Scientist: The target is a DUF1330 domain-containing protein from Kibdelosporangium: MSAYLLVEAKVRDESAVPAYNVLAARSIAQYDGRYLVRGASAEAENGEPLPSDQVVGVIEFPSMARLKQWHRSPEYAEAMAVRDRAVDVRLLFVDGNV

The starting binder is a nanobody, numbered sequentially along its chain: QVQLQESGGGLVQPGGSLRLSCAASGLTEDIYVMSWYRQAPGKERELVATTNYDGSFTQYADSVKGRFTISRDNAKNTVSLQMNSLKPEDTAVYYCNLFYDKDNDDFQYWGQGTQVTVSS

Computed backbone of the complex, before any changes:
Amino acid sequence: MSAYLLVEAKVRDESAVPAYNVLAARSIAQYDGRYLVRGASAEAENGEPLPSDQVVGVIEFPSMARLKQWHRSPEYAEAMAVRDRAVDVRLLFVDGNV
Amino acid sequence: QVQLQESGGGLVQPGGSLRLSCAASGLTEDIYVMSWYRQAPGKERELVATTNYDGSFTQYADSVKGRFTISRDNAKNTVSLQMNSLKPEDTAVYYCNLFYDKDNDDFQYWGQGTQVTVSS
């Protein structure tokens, strides 16, 4: 059953974003991830709203096991080496077991 | 259409050196990643070294750090892998990989592979 990576991201340094984005996208592709949403705004119906400069992403993986393989992969580790300079992120792993 | 051509593989004794090269033709994107992977018999393909479009990012697998050096020729979209102090466990088919994304699509290309054999 599919698993989902939910991403909340805010840009810190626009000049570092292209290097981060291509490394992150490569890592996702290597582990059979597919972007369903690539950095879109989202509206909060209740609770604390997302900051206006924050975007969300949704990436589908074939399984939670494959998603976790991606998260600990050498490919993602390379993206993480530049990530903190480029963006602030929060990642959630959601099992789509339905 | 991007095409990748590897060269430079061969047979070498332990402690020897080889230089692999990968030339990318048909590449029109400015933002991309090029990597070397390798696959030994009975093993999964593993990442060896990575560099990006402007050379600002370079990383190596722990098993090759200090022995291998990835480098690029900006004008020719060519990457090389200098492999020094080769060990029998470096024996594998080495593959060049190129990745970029454009207009919400992902594009990935692999070379055909070049054999590296380290044996006495």

How does it sit?

Colleague: Mainly across two target helices. Binder Ile31, Val33 and Phe99 gather around target Val22, while Ser35 hydrogen-bonds to Arg26. On the other helix, binder Tyr37 and Thr50 hydrogen-bond to Glu75 and Glu78, and Phe57 bridges the two. CDR3 aspartates 101 and 106 form salt bridges with Arg38 on a target strand. All structures and binding effects here are model predictions, so experiments might disagree.

Scientist: The first trial swaps binder Asp30 to Lys, Asn52 to Leu and Asn104 to Gly. Asp30 has no lasting contact, Asn52 grazes target Ala19, and Asn104 rests against Arg38.

Colleague: This is a better predicted binder and becomes the incumbent. Leu52 lies against target Ala19 and Leu23, Gly104 only brushes Arg38, and Lys30 stays free. Binder Tyr37 also reaches Gln30, and Phe57 reaches Ala81. Leucine plausibly suits that nonpolar patch, though the swaps share the credit.

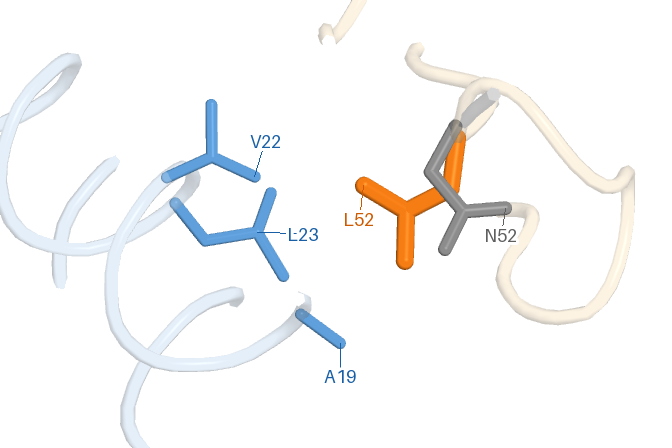
Asn52 to Leu beside target Ala19, Val22 and Leu23, with the old side chain gray, the new one orange and target residues blue. Each close-up shows one of several predicted models, with close polar atoms joined by dashes; the description keeps to bonds found in a majority of the models.

Scientist: What about Asp101 to Leu with Gly104 to Glu? The aspartate pairs with target Arg38, which the glycine skims.

Colleague: Predicted binding is essentially unchanged, so the incumbent stays. Leu101 settles on target Asn21 and Ala25, and Glu104 makes a backbone hydrogen bond to Arg38. These may offset the lost salt bridge.

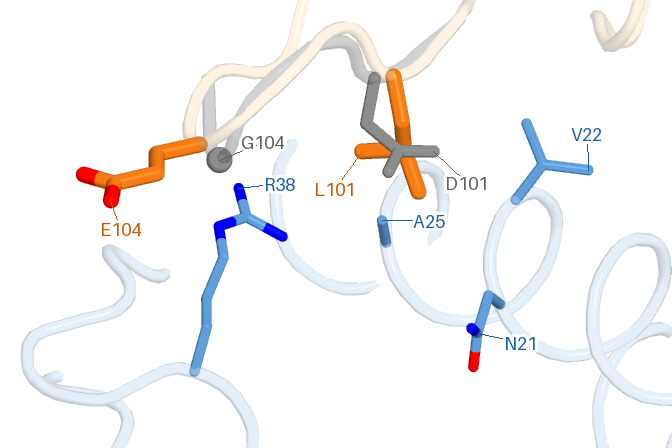
Asp101 to Leu and Gly104 to Glu, with target Asn21, Val22, Ala25 and Arg38.

Scientist: Next come Tyr32 to Asn, Leu52 to Asp and Gly104 to Asn. Tyr32 grazes target Val22, Leu52 covers Ala19 and Leu23, and Gly104 brushes Arg38.

Colleague: Together they are predicted to destabilize the complex greatly. Neither asparagine holds a contact, and Asp52 turns to target Val22 and a salt bridge with Arg26. Binder Tyr37 loses its packing on Gln30 and Glu75, and Phe57 loses Ala81. The new ion pair may be poor compensation for nonpolar packing.

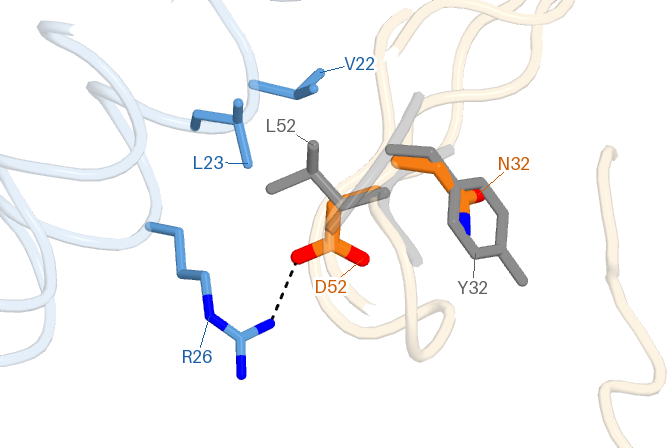
Leu52 to Asp and Tyr32 to Asn near target Val22, Leu23 and Arg26, with the old binder laid onto the new pose.

Scientist: And Val33 to Ile with Gln59 to Asn? In the incumbent, Val33 meets target Leu23 and Arg26, and Gln59 leans on Glu78.

Colleague: The prediction is about level, and neither is kept. Ile33 adds target Val22, Asn59 adds a hydrogen bond to Glu78, and binder Thr50 gains one to Arg26. Both conservative swaps seem tolerated, but the extra contacts bring no clear benefit.

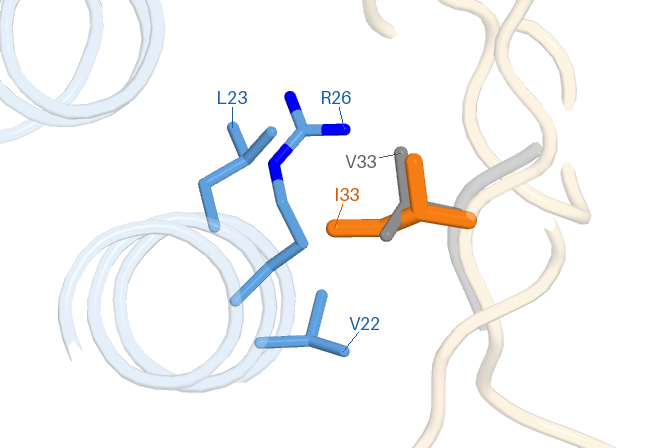
Val33 to Ile among target Val22, Leu23 and Arg26.

Scientist: Take Phe57 to Thr and Phe99 to Val. The first ring touches target Leu23, Glu78, Ala81 and Val82; the second touches Val22, Ala25, Arg26 and Ala29.

Colleague: That makes a far poorer predicted binder, with no reliable placement on the target. Short branched side chains probably cannot cover the helix surfaces those rings span.

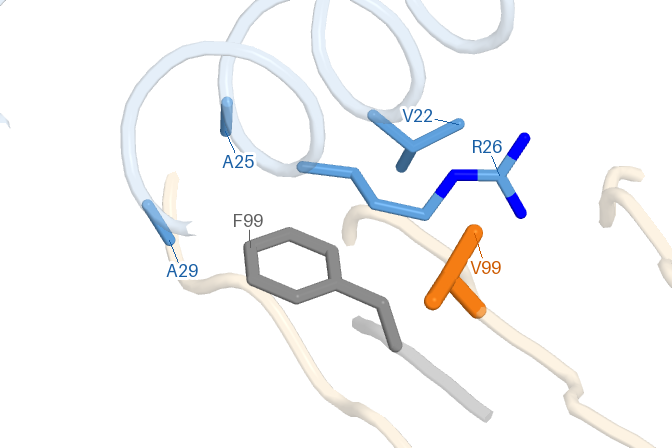
Phe99 to Val, with target Val22, Ala25, Arg26 and Ala29.

Scientist: How do Val33 to Tyr, Leu52 to Asp and Gln108 to Asp fare? Val33 and Leu52 share target Leu23, with Arg26 and Ala19 respectively, while Gln108 now only grazes Gln30.

Colleague: They are predicted to destabilize the complex severely. No trustworthy pose emerges, so any reason is conjecture: tyrosine may crowd the helix, and aspartate puts charge beside a nonpolar patch.

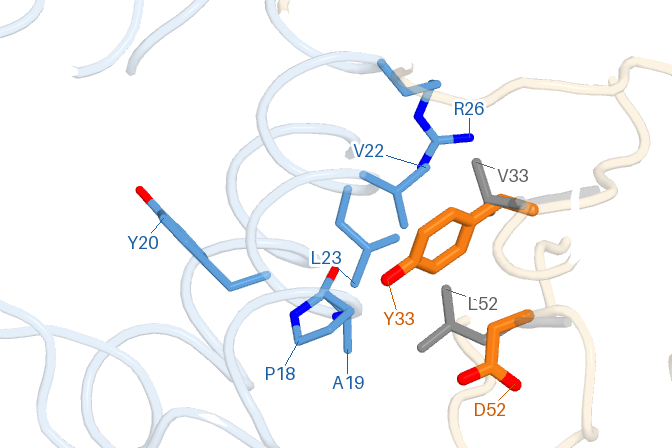
Val33 to Tyr and Leu52 to Asp near target Ala19, Val22, Leu23 and Arg26, with the variant laid onto the earlier design's pose.

Scientist: Now Leu52 to Phe, Phe57 to Tyr and Tyr100 to Phe. Leu52 contacts target Ala19 and Leu23, Phe57 spans both helices, and Tyr100 skims Val22.

Colleague: This variant is a much poorer predicted binder. Phe52 adds target Val22, Tyr57 loses Ala81 but hydrogen-bonds to the Glu78 backbone, and Phe100 still hardly touches. Binder Thr50 gains a bond to Arg26, but Ile31 loses Val22, and Val33 loses Leu23 and Arg26. The extra bulk may push those neighbors off the helix.

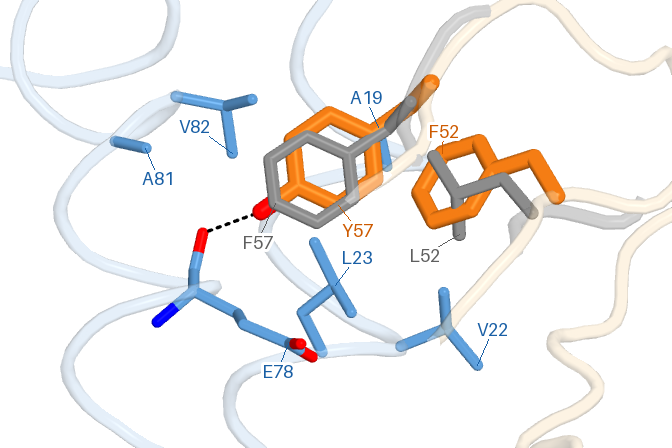
Phe57 to Tyr and Leu52 to Phe, with target Ala19, Leu23, Glu78 and Val82.

Scientist: In CDR3, what of Phe99 to Val, Asp101 to Ser and Asp106 to Glu? Phe99 lies along the helix from target Val22 to Ala29, and both aspartates pair with Arg38.

Colleague: A large destabilization is predicted, and the nanobody sits differently. Val99 touches target Ala19, Ser101 bonds to the Glu78 backbone, and Glu106 meets Val82 and pairs with Arg85. Changing the ring and both Arg38 partners probably removes what held the loop in place.

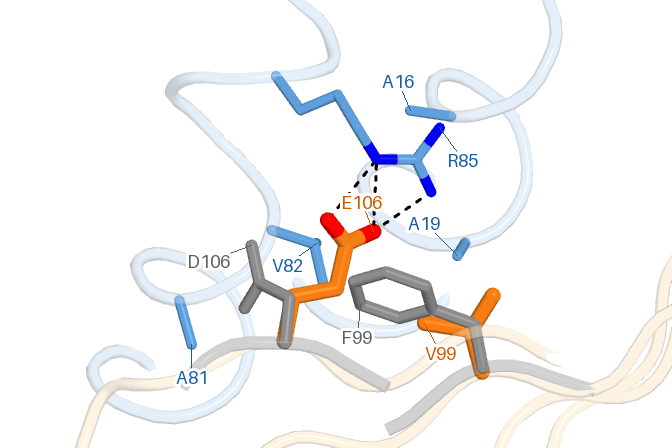
Phe99 to Val and Asp106 to Glu near target Ala19, Val82 and Arg85, with the old binder laid onto the new pose.

Scientist: Consider Asp101 to Ile with Gln108 to Asp. Asp101 has its salt bridge to target Arg38, and Gln108 brushes Gln30.

Colleague: The pair is predicted to stabilize the complex, and both swaps join the incumbent. Ile101 rests on target Asn21 and Ala25, and Asp108 hydrogen-bonds to Gln30. Binder Arg45 also bonds to Gln30, and Gly104 makes a backbone bond to Arg38. Leu101 made similar contacts in a trial without a gain, so the benefit may come from isoleucine's shape, Asp108 or both.

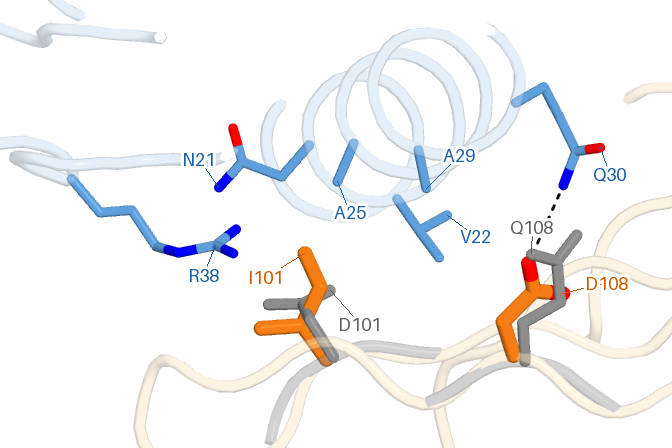
Asp101 to Ile and Gln108 to Asp, with target Asn21, Ala25, Gln30 and Arg38.

Scientist: Then Ile31 to Glu, Leu52 to Asp and Phe57 to Leu? Ile31 covers target Pro18 and Val22, Leu52 covers Ala19 and Leu23, and Phe57 reaches from Leu23 to Val82.

Colleague: The result is a far poorer predicted binder. Glu31 keeps only target Pro18, Asp52 holds nothing, and Leu57 merely grazes Leu23 and Val82. Binder Val33 and Phe99 also lose some packing. New contacts with Glu78 and Arg26 apparently cannot replace so much hydrophobic cover.

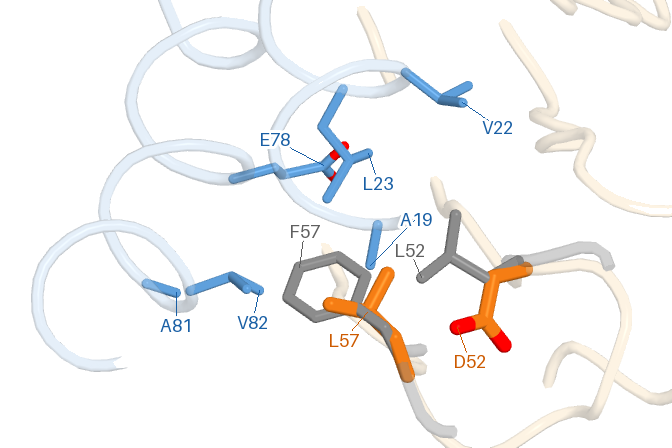
Phe57 to Leu and Leu52 to Asp, with target Ala19, Leu23, Glu78 and Val82.

Scientist: What happens with Ile31 to Leu and Asp103 to Asn? Ile31 sits on target Pro18 and Val22; Asp103 has no regular partner.

Colleague: Predicted stability hardly moves, and the incumbent stands. Leu31 keeps only Pro18, and Asn103 stays free. Binder Arg45 loses its Gln30 bond and Phe57 loses Ala81, suggesting those contacts are dispensable.

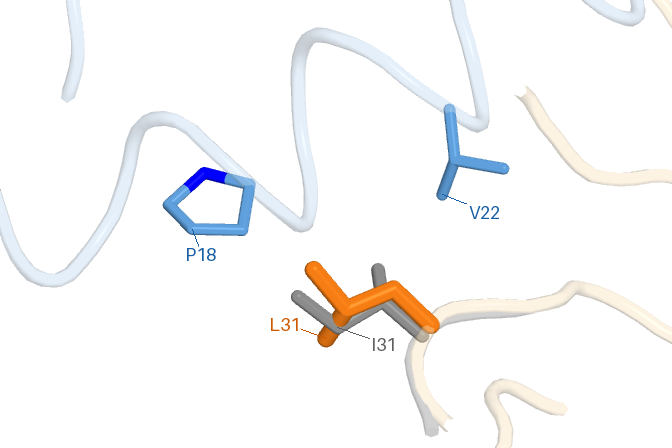
Ile31 to Leu beside target Pro18 and Val22.

Scientist: And Thr50 to Trp with Phe99 to Leu? Thr50 touches and hydrogen-bonds to target Glu78, and Phe99 covers Val22, Ala25, Arg26 and Ala29.

Colleague: They are predicted to destabilize the complex sharply, leaving no dependable pose. Tryptophan may be too large for threonine's place, and leucine lacks the ring's broad face.

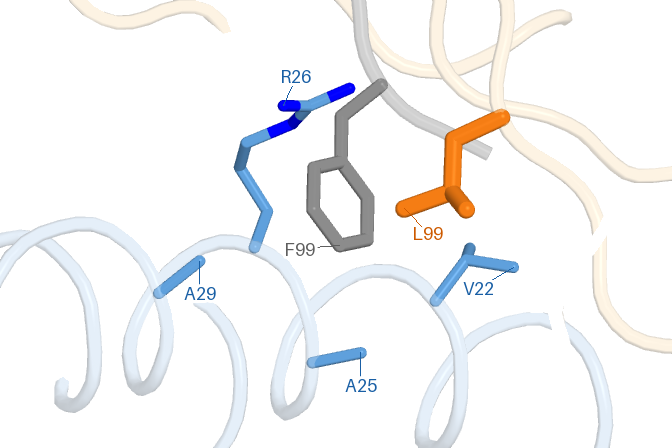
Phe99 to Leu, with target Val22, Ala25, Arg26 and Ala29.

Scientist: Another trial combines Ser35 to Thr, Thr50 to Asn and Gly104 to Asn. These positions hydrogen-bond to target Arg26, Glu78 and Arg38 respectively.

Colleague: It gives a much poorer predicted binder. All three bonds survive and Asn104 adds packing on Arg38, while Asn50 stops packing on Glu78 and binder Leu47 loses Pro74. Those modest changes don't explain so large a drop.

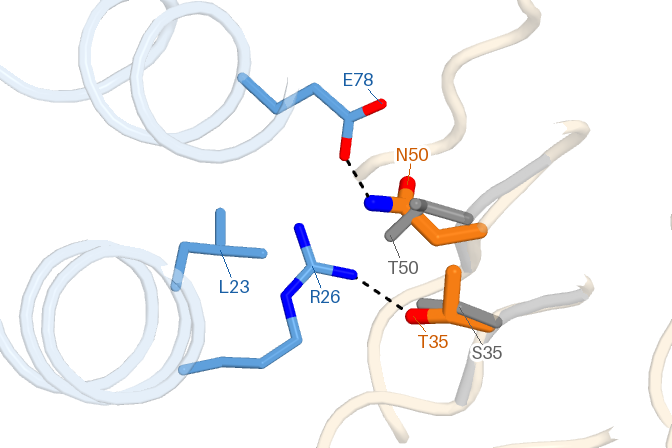
Thr50 to Asn and Ser35 to Thr, with target Leu23, Arg26 and Glu78.

Scientist: How about Thr50 to Ile and Ile101 to Gln? Thr50 bonds to target Glu78, and Ile101 lies on Asn21 and Ala25.

Colleague: The complex is predicted to be strongly destabilized. Ile50 leaves Glu78 for Leu23, and Gln101 keeps only Ala25. Binder Tyr37 gains a bond to Arg26, while Arg45 loses Gln30. Since Asn50 kept the Glu78 bond in an equally unsuccessful variant, threonine's compact fit may matter alongside its hydroxyl.

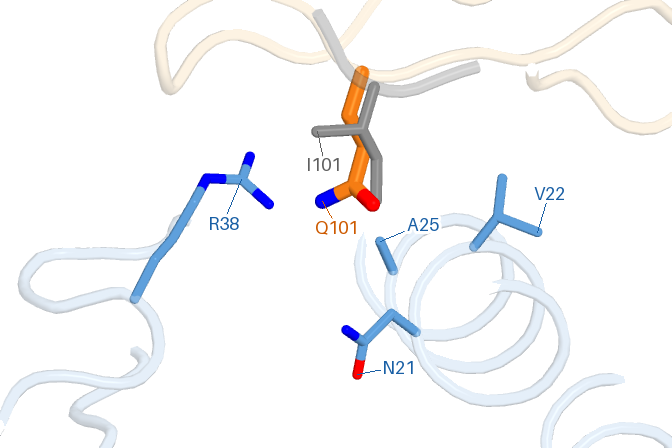
Ile101 to Gln, with target Asn21, Val22, Ala25 and Arg38.

Scientist: Next, Phe57 to His and Asn97 to Arg. Phe57 bridges target Leu23 and the Glu78 helix; Asn97 lightly touches Arg26 and Gln30.

Colleague: This is a far poorer predicted binder, and its placement is uncertain. Histidine is more polar than the ring it replaces, and Arg97 might repel target Arg26.

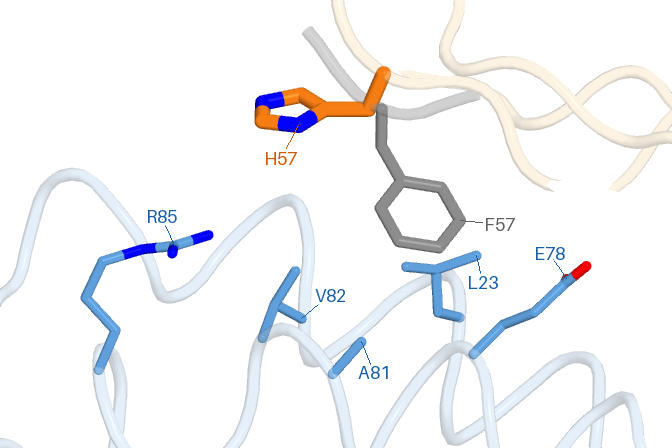
Phe57 to His near target Leu23, Glu78, Ala81 and Val82, with the variant laid onto the earlier design's pose.

Scientist: What of Ile31 to Phe, Thr50 to Arg and Asn97 to Leu? Ile31 contacts target Pro18 and Val22, Thr50 holds Glu78, and Asn97 skims Arg26 and Gln30.

Colleague: Heavy destabilization is predicted, with no credible pose. Arginine could in principle pair with Glu78, but it may be too long here and uncomfortably near target Arg26.

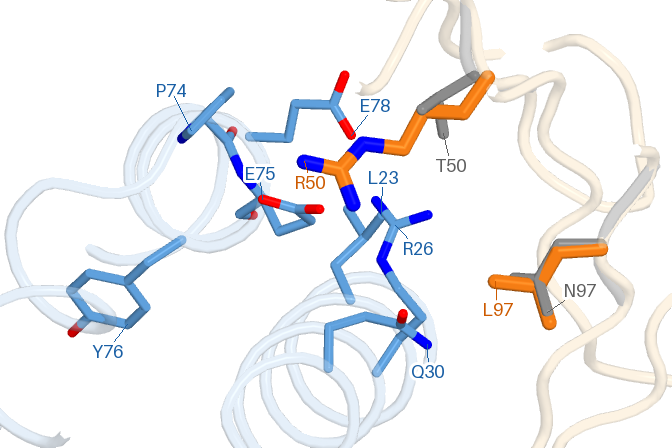
Thr50 to Arg and Asn97 to Leu near target Arg26, Gln30 and Glu78, with the variant laid onto the earlier design's pose.

Scientist: Now Ile31 to Leu with Phe107 to Tyr. Ile31 rests on target Pro18 and Val22, while Phe107 makes no sustained contact.

Colleague: It is neither a better nor a poorer predicted binder, so the incumbent remains. Leu31 only grazes its partners, Tyr107 stays clear, and binder Arg45 loses Gln30. Position 31 seems to tolerate looser aliphatic packing.

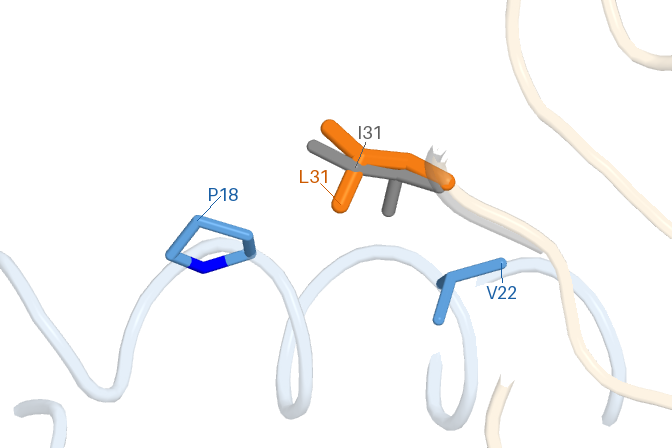
Ile31 to Leu, with target Pro18 and Val22.

Scientist: And Phe57 to His, Asn97 to Tyr and Ile101 to His? Phe57 touches target Leu23, Glu78, Ala81 and Val82, Asn97 brushes Arg26 and Gln30, and Ile101 covers Asn21 and Ala25.

Colleague: These are predicted to destabilize the complex greatly. His57 retains only Leu23 and Val82. Tyr97 lies against Arg26 and Gln30, bonding to the latter, and His101 switches to a bond with Arg38. Binder Val33 loses Leu23, and Gly104 loses its backbone bond. Polar gains again seem unable to repay lost packing.

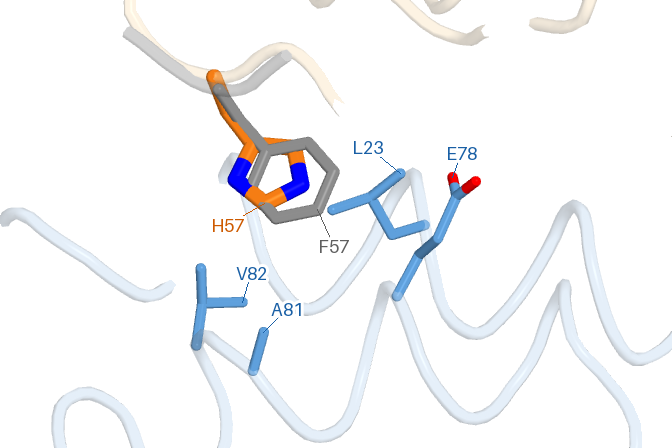
Phe57 to His, with target Leu23, Glu78, Ala81 and Val82.

Scientist: Which design comes out best overall?

Colleague: The incumbent carrying Asp30 to Lys, Asn52 to Leu, Asp101 to Ile, Asn104 to Gly and Gln108 to Asp. It is a better predicted binder than the start, with a confidently modelled interface: QVQLQESGGGLVQPGGSLRLSCAASGLTEKIYVMSWYRQAPGKERELVATTLYDGSFTQYADSVKGRFTISRDNAKNTVSLQMNSLKPEDTAVYYCNLFYIKDGDDFDYWGQGTQVTVSS

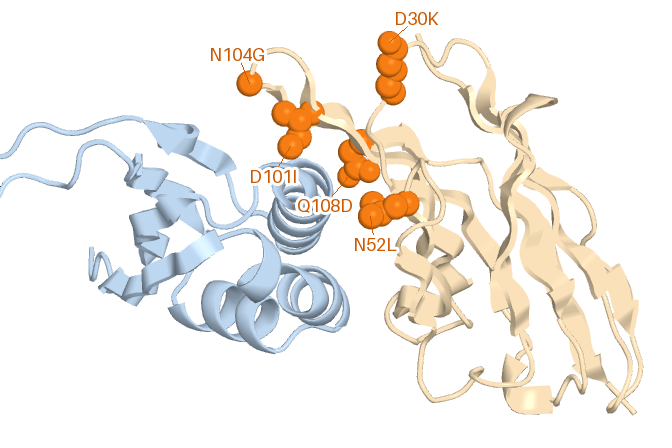
The final complex, with the target pale blue, the binder pale orange and side chains that differ from the start as orange spheres.

Scientist: So what does this target want from a binder?

Colleague: The predictions favor hydrophobic cover across its two helices: binder Phe57 over target Leu23, Ala81 and Val82, Phe99 over Val22, Ala25 and Ala29, and Leu52 on Ala19 and Leu23. Aliphatic side chains suit binder positions 31, 33 and 101. Small polar partners complete the site: Thr50 for target Glu78, Ser35 for Arg26, Asp106 for Arg38 and Asp108 for Gln30.

Every variant replacing Thr50, Phe57 or Phe99 is a much poorer predicted binder, as is every one with Asp52, though each carries other swaps too. The predictions therefore favor keeping those three, avoiding charge at 52 and extra bulk near Leu23, and not trading away core packing for additional hydrogen bonds.